# Reshaping a minibinder for DNA polymerase III subunit chi

The target is DNA polymerase III subunit chi from Pacificimonas.

Target sequence: MDVGFYHCTRSSPETVVPQLAEKAMAANYRLLVRVAGPEEAGRLDELLWNYRADSFLPHGVAGVGDEDARQPLLISTDFSPVNDATLAISMSQGLPFGEAKFDRVLLLFDGSDEEETRRARGHWRAVAEREDVSRTYWQQMERGWSKSA

Starting minibinder: MMEEVQKLIKEILEEEEFHKKLEKNGGEFTEEVENYILEFLKKKGVKNPEVIEDVLLYFKTYSRHIKRKQ

Structure prediction before any mutation:
Amino acid sequence: MDVGFYHCTRSSPETVVPQLAEKAMAANYRLLVRVAGPEEAGRLDELLWNYRADSFLPHGVAGVGDEDARQPLLISTDFSPVNDATLAISMSQGLPFGEAKFDRVLLLFDGSDEEETRRARGHWRAVAEREDVSRTYWQQMERGWSKSA
Amino acid sequence: MMEEVQKLIKEILEEEEFHKKLEKNGGEFTEEVENYILEFLKKKGVKNPEVIEDVLLYFKTYSRHIKRKQ
């Protein structure tokens, strides 16, 4: 399992999600986006509907309607890949260990938030001790991301 | 495949007749709205059932989103 750490320094993690989702969907990933609860799910849902006028990000919110398994991107309050997601995006909810396996996990954290940064560093160290996980570190640039580890 | 689905979604959203059908149906993904999309896809020569299902799913979810904002 590959874990990418995305150090957000120019925008909030939540607002970065549509950009990363667009790239992952273009690469034919099925996605799960882990959120804390209904309020966060609603905000992310709105961000995905309104991302760009010429961009269409098909998605659903888990438990809304009866189509969860068919969605190419599913906003969820747990790591259960009910849509057969192979890529997960997580923010403050950490990593899916003990819950589910993915080919790739993107962990986004707010570099201006001391608590988020501290937890991300803790995850970074813990992942290094796992034989079944590789890790990369991405620094947010004015445009795009730069790999720094 | 996702690129094809996204292109078809854009083309349907650009059709004034789609928006008229949706409005006539109270913003709901009814059989009439579904049939409009199926006929549009048939006229485009779309035969892949996975592409058809993905386009229909988008508009089912889209209609729910639009209605929630009303």
């Amino acid at each position: 399992m590959d874990v990418g750490f995305y150090h957000c320094t120019r925008s909030s993690p939540e607002t970065v999600v549509p950009q990363l989702a667009e790239k992952a969907m273009a690469a034919n990933y099925r996605l799960l986006v882990r959120v804390a609860g209904p309020e966060e799910a609603g905000r992310l849902d709105e961000l995905l509907w309104n991302y760009r006028a010429d961009s269409f990000l098909p998605h659903g919110v888990a438990g809304v309607g009866d189509e969860d398994a068919r969605q190419p991107l599913l906003i969820s309050t747990d790591f259960s890949p009910v849509n057969d997601a192979t890529l997960a995006i997580s923010m403050s909810q950490g990593l899916p260990f003990g819950e589910a396996k993915f080919d790739r996990v993107l962990l986004l954290f707010d570099g201006s938030d001391e608590e988020e940064t501290r937890r991300a560093r803790g995850h970074w160290r813990a992942v290094a001790e796992r034989e079944d996980v590789s890790r990369t570190y991405w620094q947010q640039m004015e445009r795009g991301w730069s790999k720094s580890a | 495949m996702m690129e094809e689905v996204q292109k078809l979604i854009k083309e349907i959203l650009e059709e004034e007749e789609f928006h008229k059908k949706l409005e006539k149906n109270g913003g709901e993904f009814t059989e009439e709205v579904e049939n409009y999309i199926l006929e549009f896809l048939k006229k485009k020569g779309v035969k892949n059932p996975e592409v058809i299902e993905d386009v229909l799913l988008y508009f089912k979810t889209y209609s729910r989103h639009i209605k929630r904002k009303q």

Every structure and binding effect described here is computed rather than measured.

## The Phe56 loop and the Arg70 patch

The first design changes Gln6 to Arg in the binder's helix 1, where glutamine hydrogen-bonds to the backbone of target Phe56. With this replacement, the binder is predicted to bind less tightly. Arginine keeps that bond, adds another to target Ser55 and forms a salt bridge with target Glu22, so the contacts don't explain the loss. The starting sequence remains the current lead.

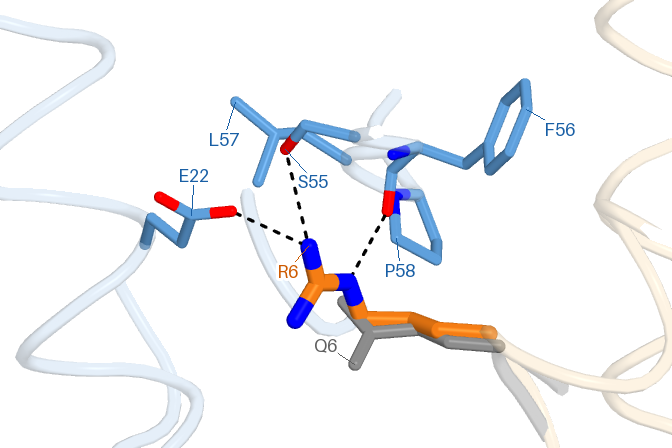
Gln6 to Arg, with the old side chain in gray, the new one in orange, and target residues including Glu22, Ser55 and Phe56 in blue. Dashes in these pictures mark polar contacts in a single prediction; the description keeps to bonds found in a majority of the models.

In helix 4, Leu57 to Ile alters a side chain lying against target Glu67, Arg70 and Gln71. The variant is expected to perform on par with the current lead and is not kept. Isoleucine loses touch with target Gln71, while binder Thr61 gains a hydrogen bond to target Glu67, perhaps an even trade.

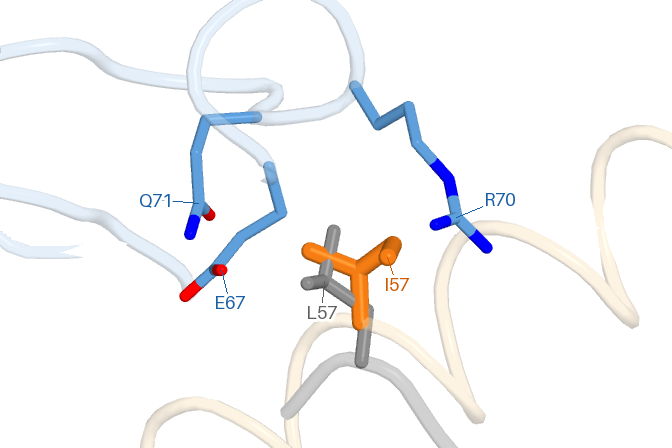
Leu57 to Ile, beside target Glu67, Arg70 and Gln71.

## Helix 4 and the surface around Trp49

His65 to Tyr replaces a ring that rests on target Trp49 and hydrogen-bonds to it. Our model estimates that this boosts binding. Tyrosine still lies against the tryptophan, but also leans on target Glu46 and hydrogen-bonds to target Glu46 and Asn50. Its longer, hydroxyl-tipped side chain probably reaches polar partners that histidine misses. This design becomes the current lead.

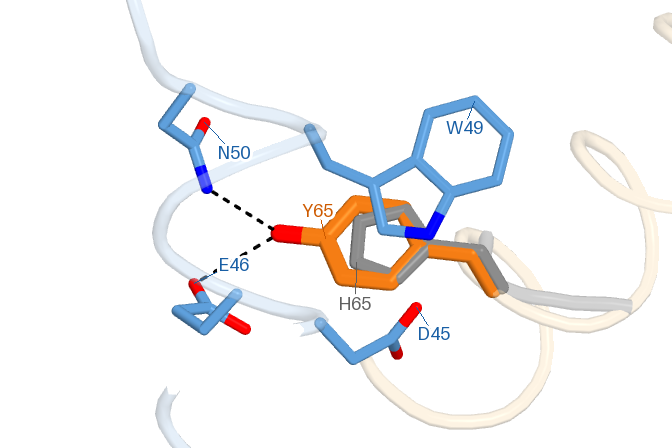
His65 to Tyr, with target Glu46, Trp49 and Asn50.

Tyr58 to Phe removes the hydroxyl from a binder ring touching target Trp49 and Pro58. The predicted effect on binding is negative. Phenylalanine retains both contacts and adds target Phe56, while binder Lys60 stops packing against target Glu67. The hydroxyl had no evident target partner, so the cause is unclear. Tyr58 stays.

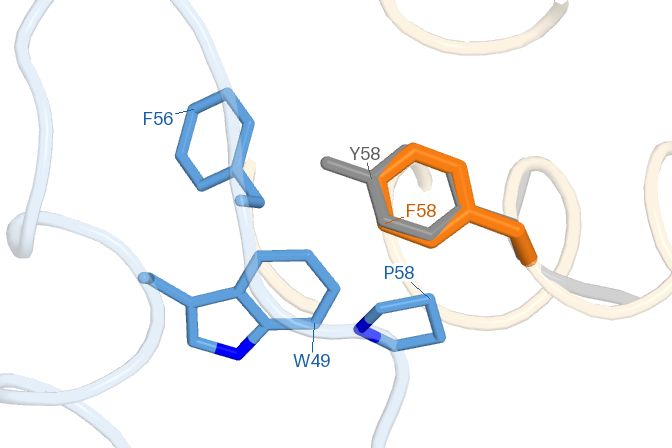
Tyr58 to Phe, among target Trp49, Phe56 and Pro58.

Next comes Thr61 to Val, where threonine touches target Trp49 and hydrogen-bonds to target Gln71. The modelled interaction is essentially undisturbed. Valine cannot make that bond, but it is similar in size and nestles against target Trp49 and Glu67, which may compensate. The current lead keeps threonine.

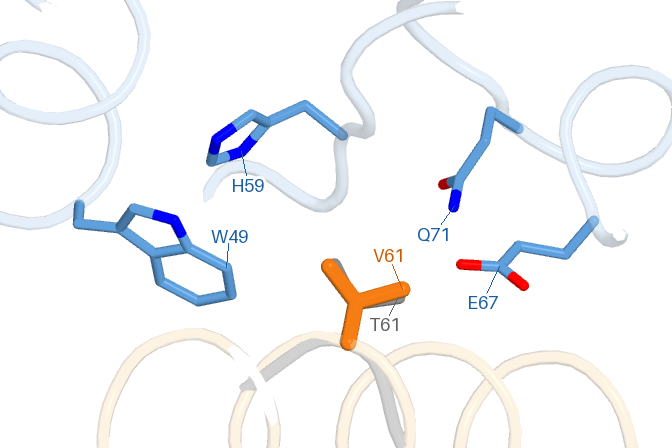
Thr61 to Val, near target Trp49, Glu67 and Gln71.

Another design combines Thr61 to Ser, Tyr65 to His and Ile66 to Leu. The first two positions sit on target Trp49 and bond to polar groups around it, while Ile66 has no lasting target contact. Predicted binding is down against the current lead. Serine preserves threonine's contacts and Leu66 stays off the target, but histidine retains only target Trp49. Losing the tyrosine's bonds is a likely contributor, given the earlier single replacement there. The design is dropped.

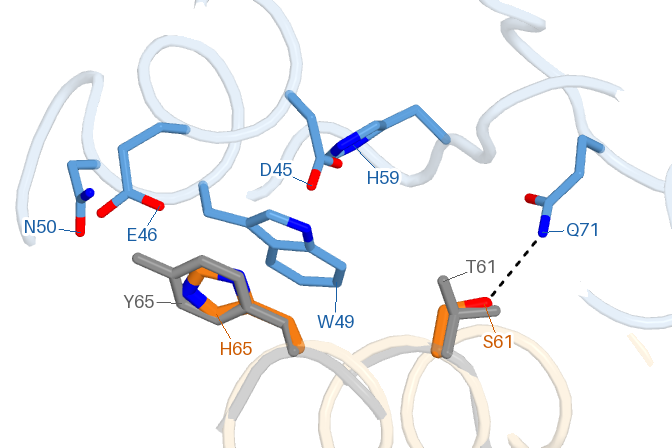
Tyr65 to His and Thr61 to Ser, with target Glu46, Trp49, Asn50 and Gln71.

## Along the target's loops, from Phe56 to Pro72

Gln6 to Asn, Lys60 to Leu and Thr61 to Glu arrive together. Beforehand, Gln6 bonds to the backbone of target Phe56, Lys60 forms salt bridges with target Asp66 and Glu67, and Thr61 meets target Trp49 and Gln71. With these replacements, the binder is predicted to bind far less tightly.

The shorter Asn6 only grazes the target, and Leu60 touches target Glu67 without the salt bridges. Glu61 keeps threonine's partners but brings a negative charge close to that same glutamate. Any of these could contribute, and none is carried forward.

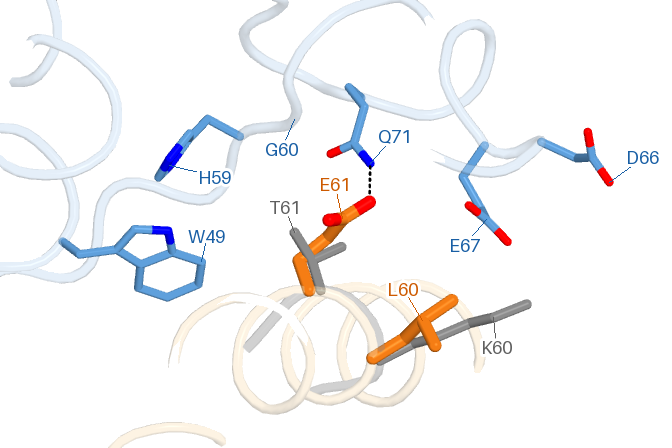
Thr61 to Glu and Lys60 to Leu, with target Trp49, Asp66, Glu67 and Gln71.

The next combination is Gln6 to Tyr, Glu53 to Trp and Leu57 to Asp. In the current lead, Gln6 holds the backbone of target Phe56, Glu53 pairs with target Arg70, and Leu57 covers target Glu67, Arg70 and Gln71. This variant is expected to perform far worse and is set aside.

The binder adopts a different pose. Trp53 lies against target Arg121, Trp124 and Tyr137, Asp57 pairs with target Arg121, and Tyr6 finds no stable partner. Removing several original contacts at once may leave too little to hold the earlier arrangement.

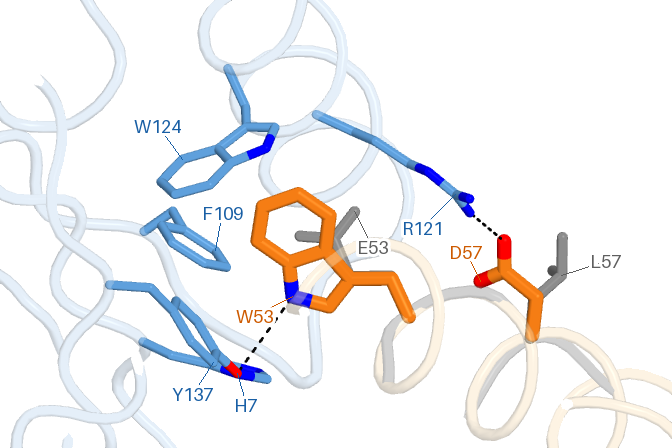
Glu53 to Trp and Leu57 to Asp near target Arg121, Trp124 and Tyr137, with the old binder laid onto the new pose.

Asp54 to Ile is then paired with Thr61 to Glu. Binder Asp54 forms a salt bridge with target Arg70, while Thr61 contacts target Trp49 and Gln71. Our model estimates that the pair strengthens binding.

Ile54 settles against target Pro58, and binder Gln6 and Tyr58 gain packing against target Phe56. Glu61 keeps threonine's partners despite the nearby negative charge of target Glu67. Better nonpolar contact along the loop is a plausible explanation, although neither replacement can be credited alone. Both enter the current lead.

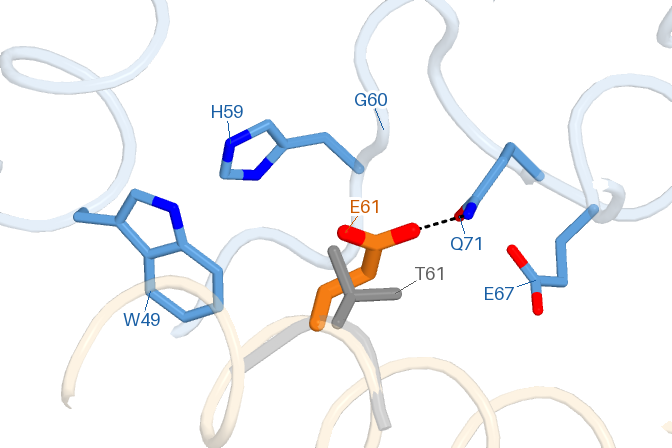
Thr61 to Glu, beside target Trp49, Glu67 and Gln71.

Glu61 to Leu replaces that new glutamate, which touches target Trp49 and bonds to target Gln71. The computed effect on binding is negative, so Glu61 stays. Leucine keeps the tryptophan contact and removes the like-charge pairing, but loses the hydrogen bond. Valine gave up that bond without apparent cost, so leucine's bulkier nonpolar shape may be part of the problem.

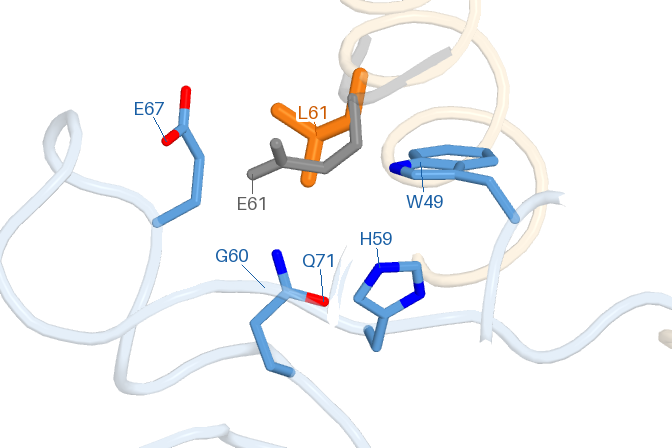
Glu61 to Leu, with target Trp49, Glu67 and Gln71.

Leu13 to Ile, Ile54 to Val and Tyr62 to Leu alter binder residues resting on target Phe56, Pro58 and Trp49, respectively. The predicted interaction is about as strong as before. Each new side chain keeps its partner, and Val54 also touches target Pro72. These positions seem to accept some variety in hydrophobic shape. The current lead is unchanged.

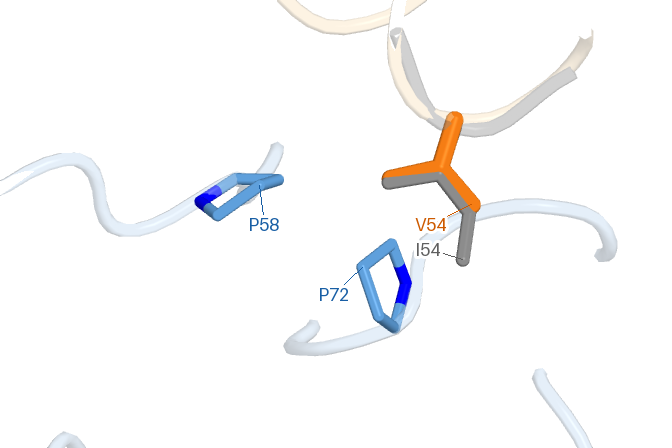
Ile54 to Val, next to target Pro58 and Pro72.

## The ends of the binder's helices

Met2 to Phe, Val5 to Ile and Lys60 to Leu make up the next design. Met2 lies on target Met25 and Pro58, Val5 just brushes that proline, and Lys60 forms a salt bridge with target Glu67. Predicted binding is up against the current lead.

Phe2 spreads across Glu22, Met25 and Ala26 on a target helix. Ile5 remains a glancing contact, and Leu60 touches target Glu67 without a charge pair. The broad ring may cover the helix better than methionine does, but its contribution is not isolated. All three replacements join the current lead.

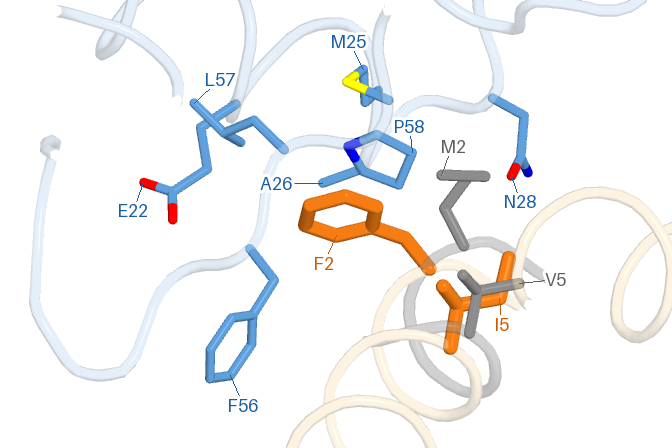
Met2 to Phe and Val5 to Ile, with target Glu22, Met25, Ala26 and Pro58.

Near the binder's other end, Tyr65 to Trp accompanies Arg68 to Ser. Tyr65 engages target Glu46, Trp49 and Asn50, and Arg68 pairs with target Asp45. With both replacements, the binder is predicted to bind about as tightly. Trp65 preserves the packing and the hydrogen bond to target Glu46, though the links to target Asn50 and Asp45 disappear. Those links may be dispensable, or the larger ring may offset their loss. Neither replacement is kept.

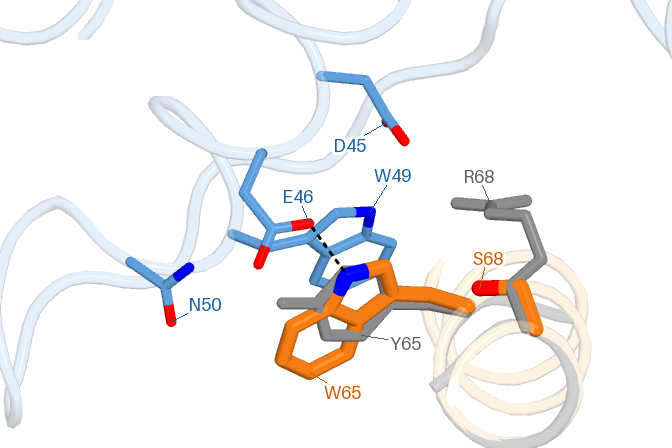
Tyr65 to Trp and Arg68 to Ser, with target Asp45, Glu46, Trp49 and Asn50.

Asn48 to Asp changes a binder loop residue with no persistent target contact. The variant is expected to perform on par with the current lead. Aspartate also stays clear of the target, which probably explains the indifference, and Asn48 remains.

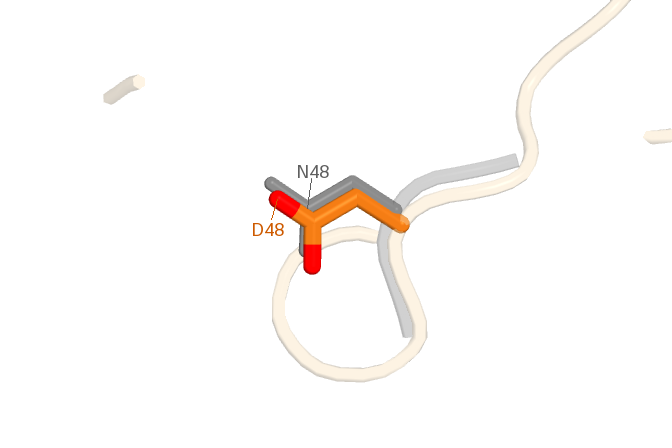
Asn48 to Asp, with no target residue close enough to be drawn.

## Across helices 1 and 4

Glu61 to Leu comes up again, now with Leu60 as its binder neighbor. The glutamate still touches target Trp49 and bonds to target Gln71. Our model estimates that the replacement diminishes binding. Leucine again keeps only the tryptophan contact, supporting the idea that a bulky, purely nonpolar side chain suits this partly polar site poorly. Glu61 is retained.

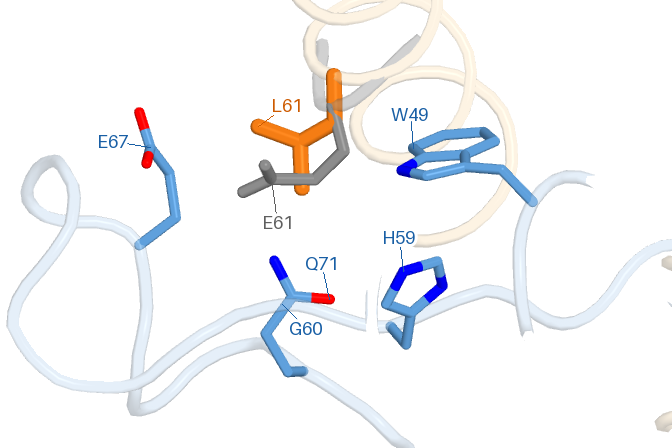
Glu61 to Leu, near target Trp49, His59, Glu67 and Gln71.

Phe2 to Val and Leu60 to Ala change the ring lying across target Glu22, Met25 and Ala26 and the side chain resting on target Glu67. The predicted effect on binding is strongly negative. Val2 no longer reaches target Glu22, Ala60 makes no lasting contact, and binder Arg64 loses its salt bridge to target Glu67. Shrinking both side chains probably loosens two separate patches, so the current lead stands.

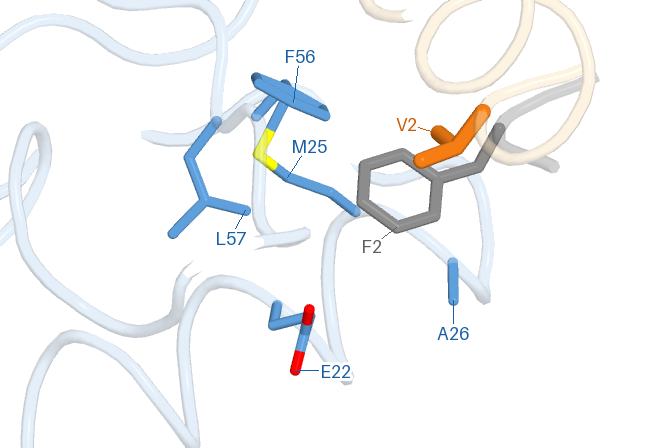
Phe2 to Val, beside target Glu22, Met25 and Ala26.

Gln6 to Phe replaces a residue that now both leans on target Phe56 and bonds to its backbone. The modelled interaction is undermined, and Gln6 stays. The new ring keeps the packing but cannot form the bond, while binder Phe2 loses target Glu22 and Ala26. Since arginine kept the bond and also fared worse, this site probably favors glutamine's size and neutral amide together.

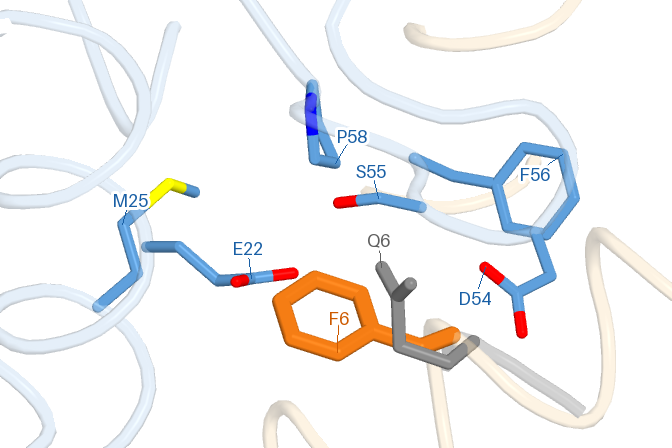
Gln6 to Phe, with target Glu22, Ser55, Phe56 and Pro58.

Tyr65 to Arg and Arg68 to Lys alter the ring that meets target Glu46, Trp49 and Asn50 and the salt bridge to target Asp45. Predicted binding is sharply down against the current lead.

Arg65 takes over the salt bridge and still touches target Trp49, but the tyrosine's hydrogen bonds vanish and Lys68 has no steady partner. Binder Glu61 and Lys69 also lose their bonds to target Gln71 and Glu46, respectively. A flexible charged chain may be a poor substitute for the ring, though the two replacements cannot be separated. Both are discarded.

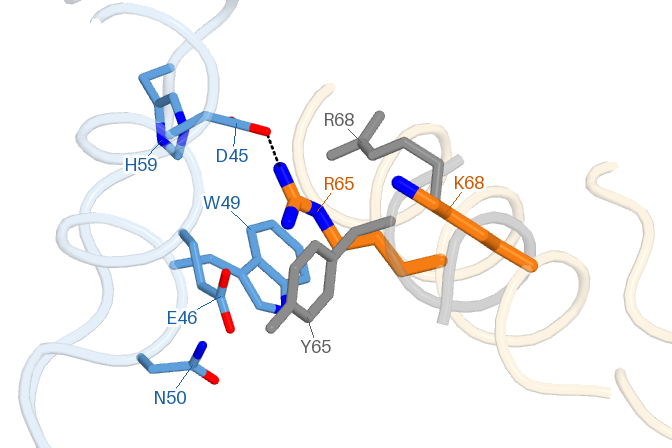
Tyr65 to Arg and Arg68 to Lys, with target Asp45, Glu46, Trp49 and Asn50.

Lys10 to Arg, Glu61 to Gln and Arg64 to Ser are tried together. Lys10 rests on target Phe56, Glu61 contacts target Trp49 and Gln71, and Arg64 pairs with target Glu67. With these replacements, the binder is predicted to bind less tightly. Arg10 and Gln61 keep those partners, and Gln61 adds a hydrogen bond to the backbone of target His59. Ser64 loses the salt bridge, a plausible but unproven cause. The design is not kept.

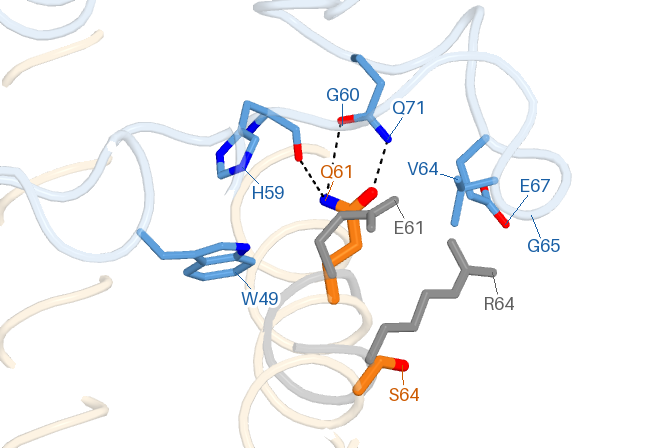
Glu61 to Gln and Arg64 to Ser, with target Trp49, His59, Glu67 and Gln71.

## The whole interface

The best design overall carries Met2 to Phe, Val5 to Ile, Asp54 to Ile, Lys60 to Leu, Thr61 to Glu and His65 to Tyr. It is predicted to bind far better than the starting binder, with a confidently modelled interface.

Final sequence: MFEEIQKLIKEILEEEEFHKKLEKNGGEFTEEVENYILEFLKKKGVKNPEVIEIVLLYFLEYSRYIKRKQ

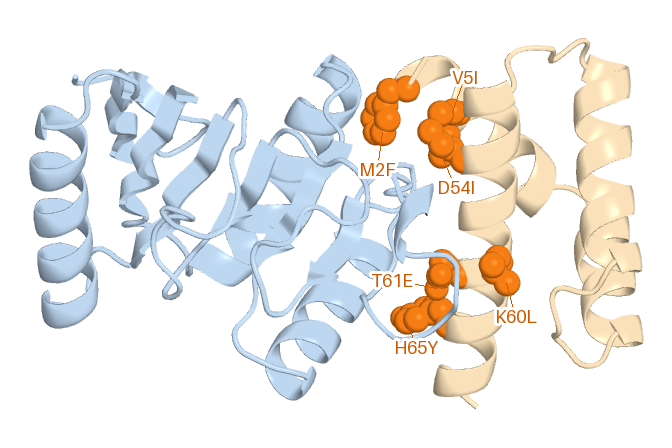
The final complex, with the target in pale blue, the binder in pale orange and side chains that differ from the start as orange spheres.

The predictions favor a binder that covers the target's Trp49, Phe56 and Pro58 and bonds to the polar groups around them. On helix 4, position 65 is best served by a large aromatic that can hydrogen-bond to target Glu46, with the clearest evidence for tyrosine. Binder Tyr58 spans all three central target residues, while positions 54, 57 and 62 accept more than one hydrophobic shape. Binder Glu61 reaches target Gln71, and binder Glu53 and Arg64 supply opposite charges for target Arg70 and Glu67.

On helix 1, the predictions favor Gln6 against the backbone of target Phe56, with binder Ile9, Lys10 and Leu13 packed around that residue. Substantial hydrophobic side chains at binder positions 2 and 60 also look useful, though they were tested only in combination.

The predictions argue against replacing Gln6, removing the hydroxyl of Tyr58 or putting leucine at position 61. Less directly, they also discourage shrinking positions 2 and 60 together, giving up the Arg64 salt bridge, or trading the ring at position 65 for a flexible charged chain.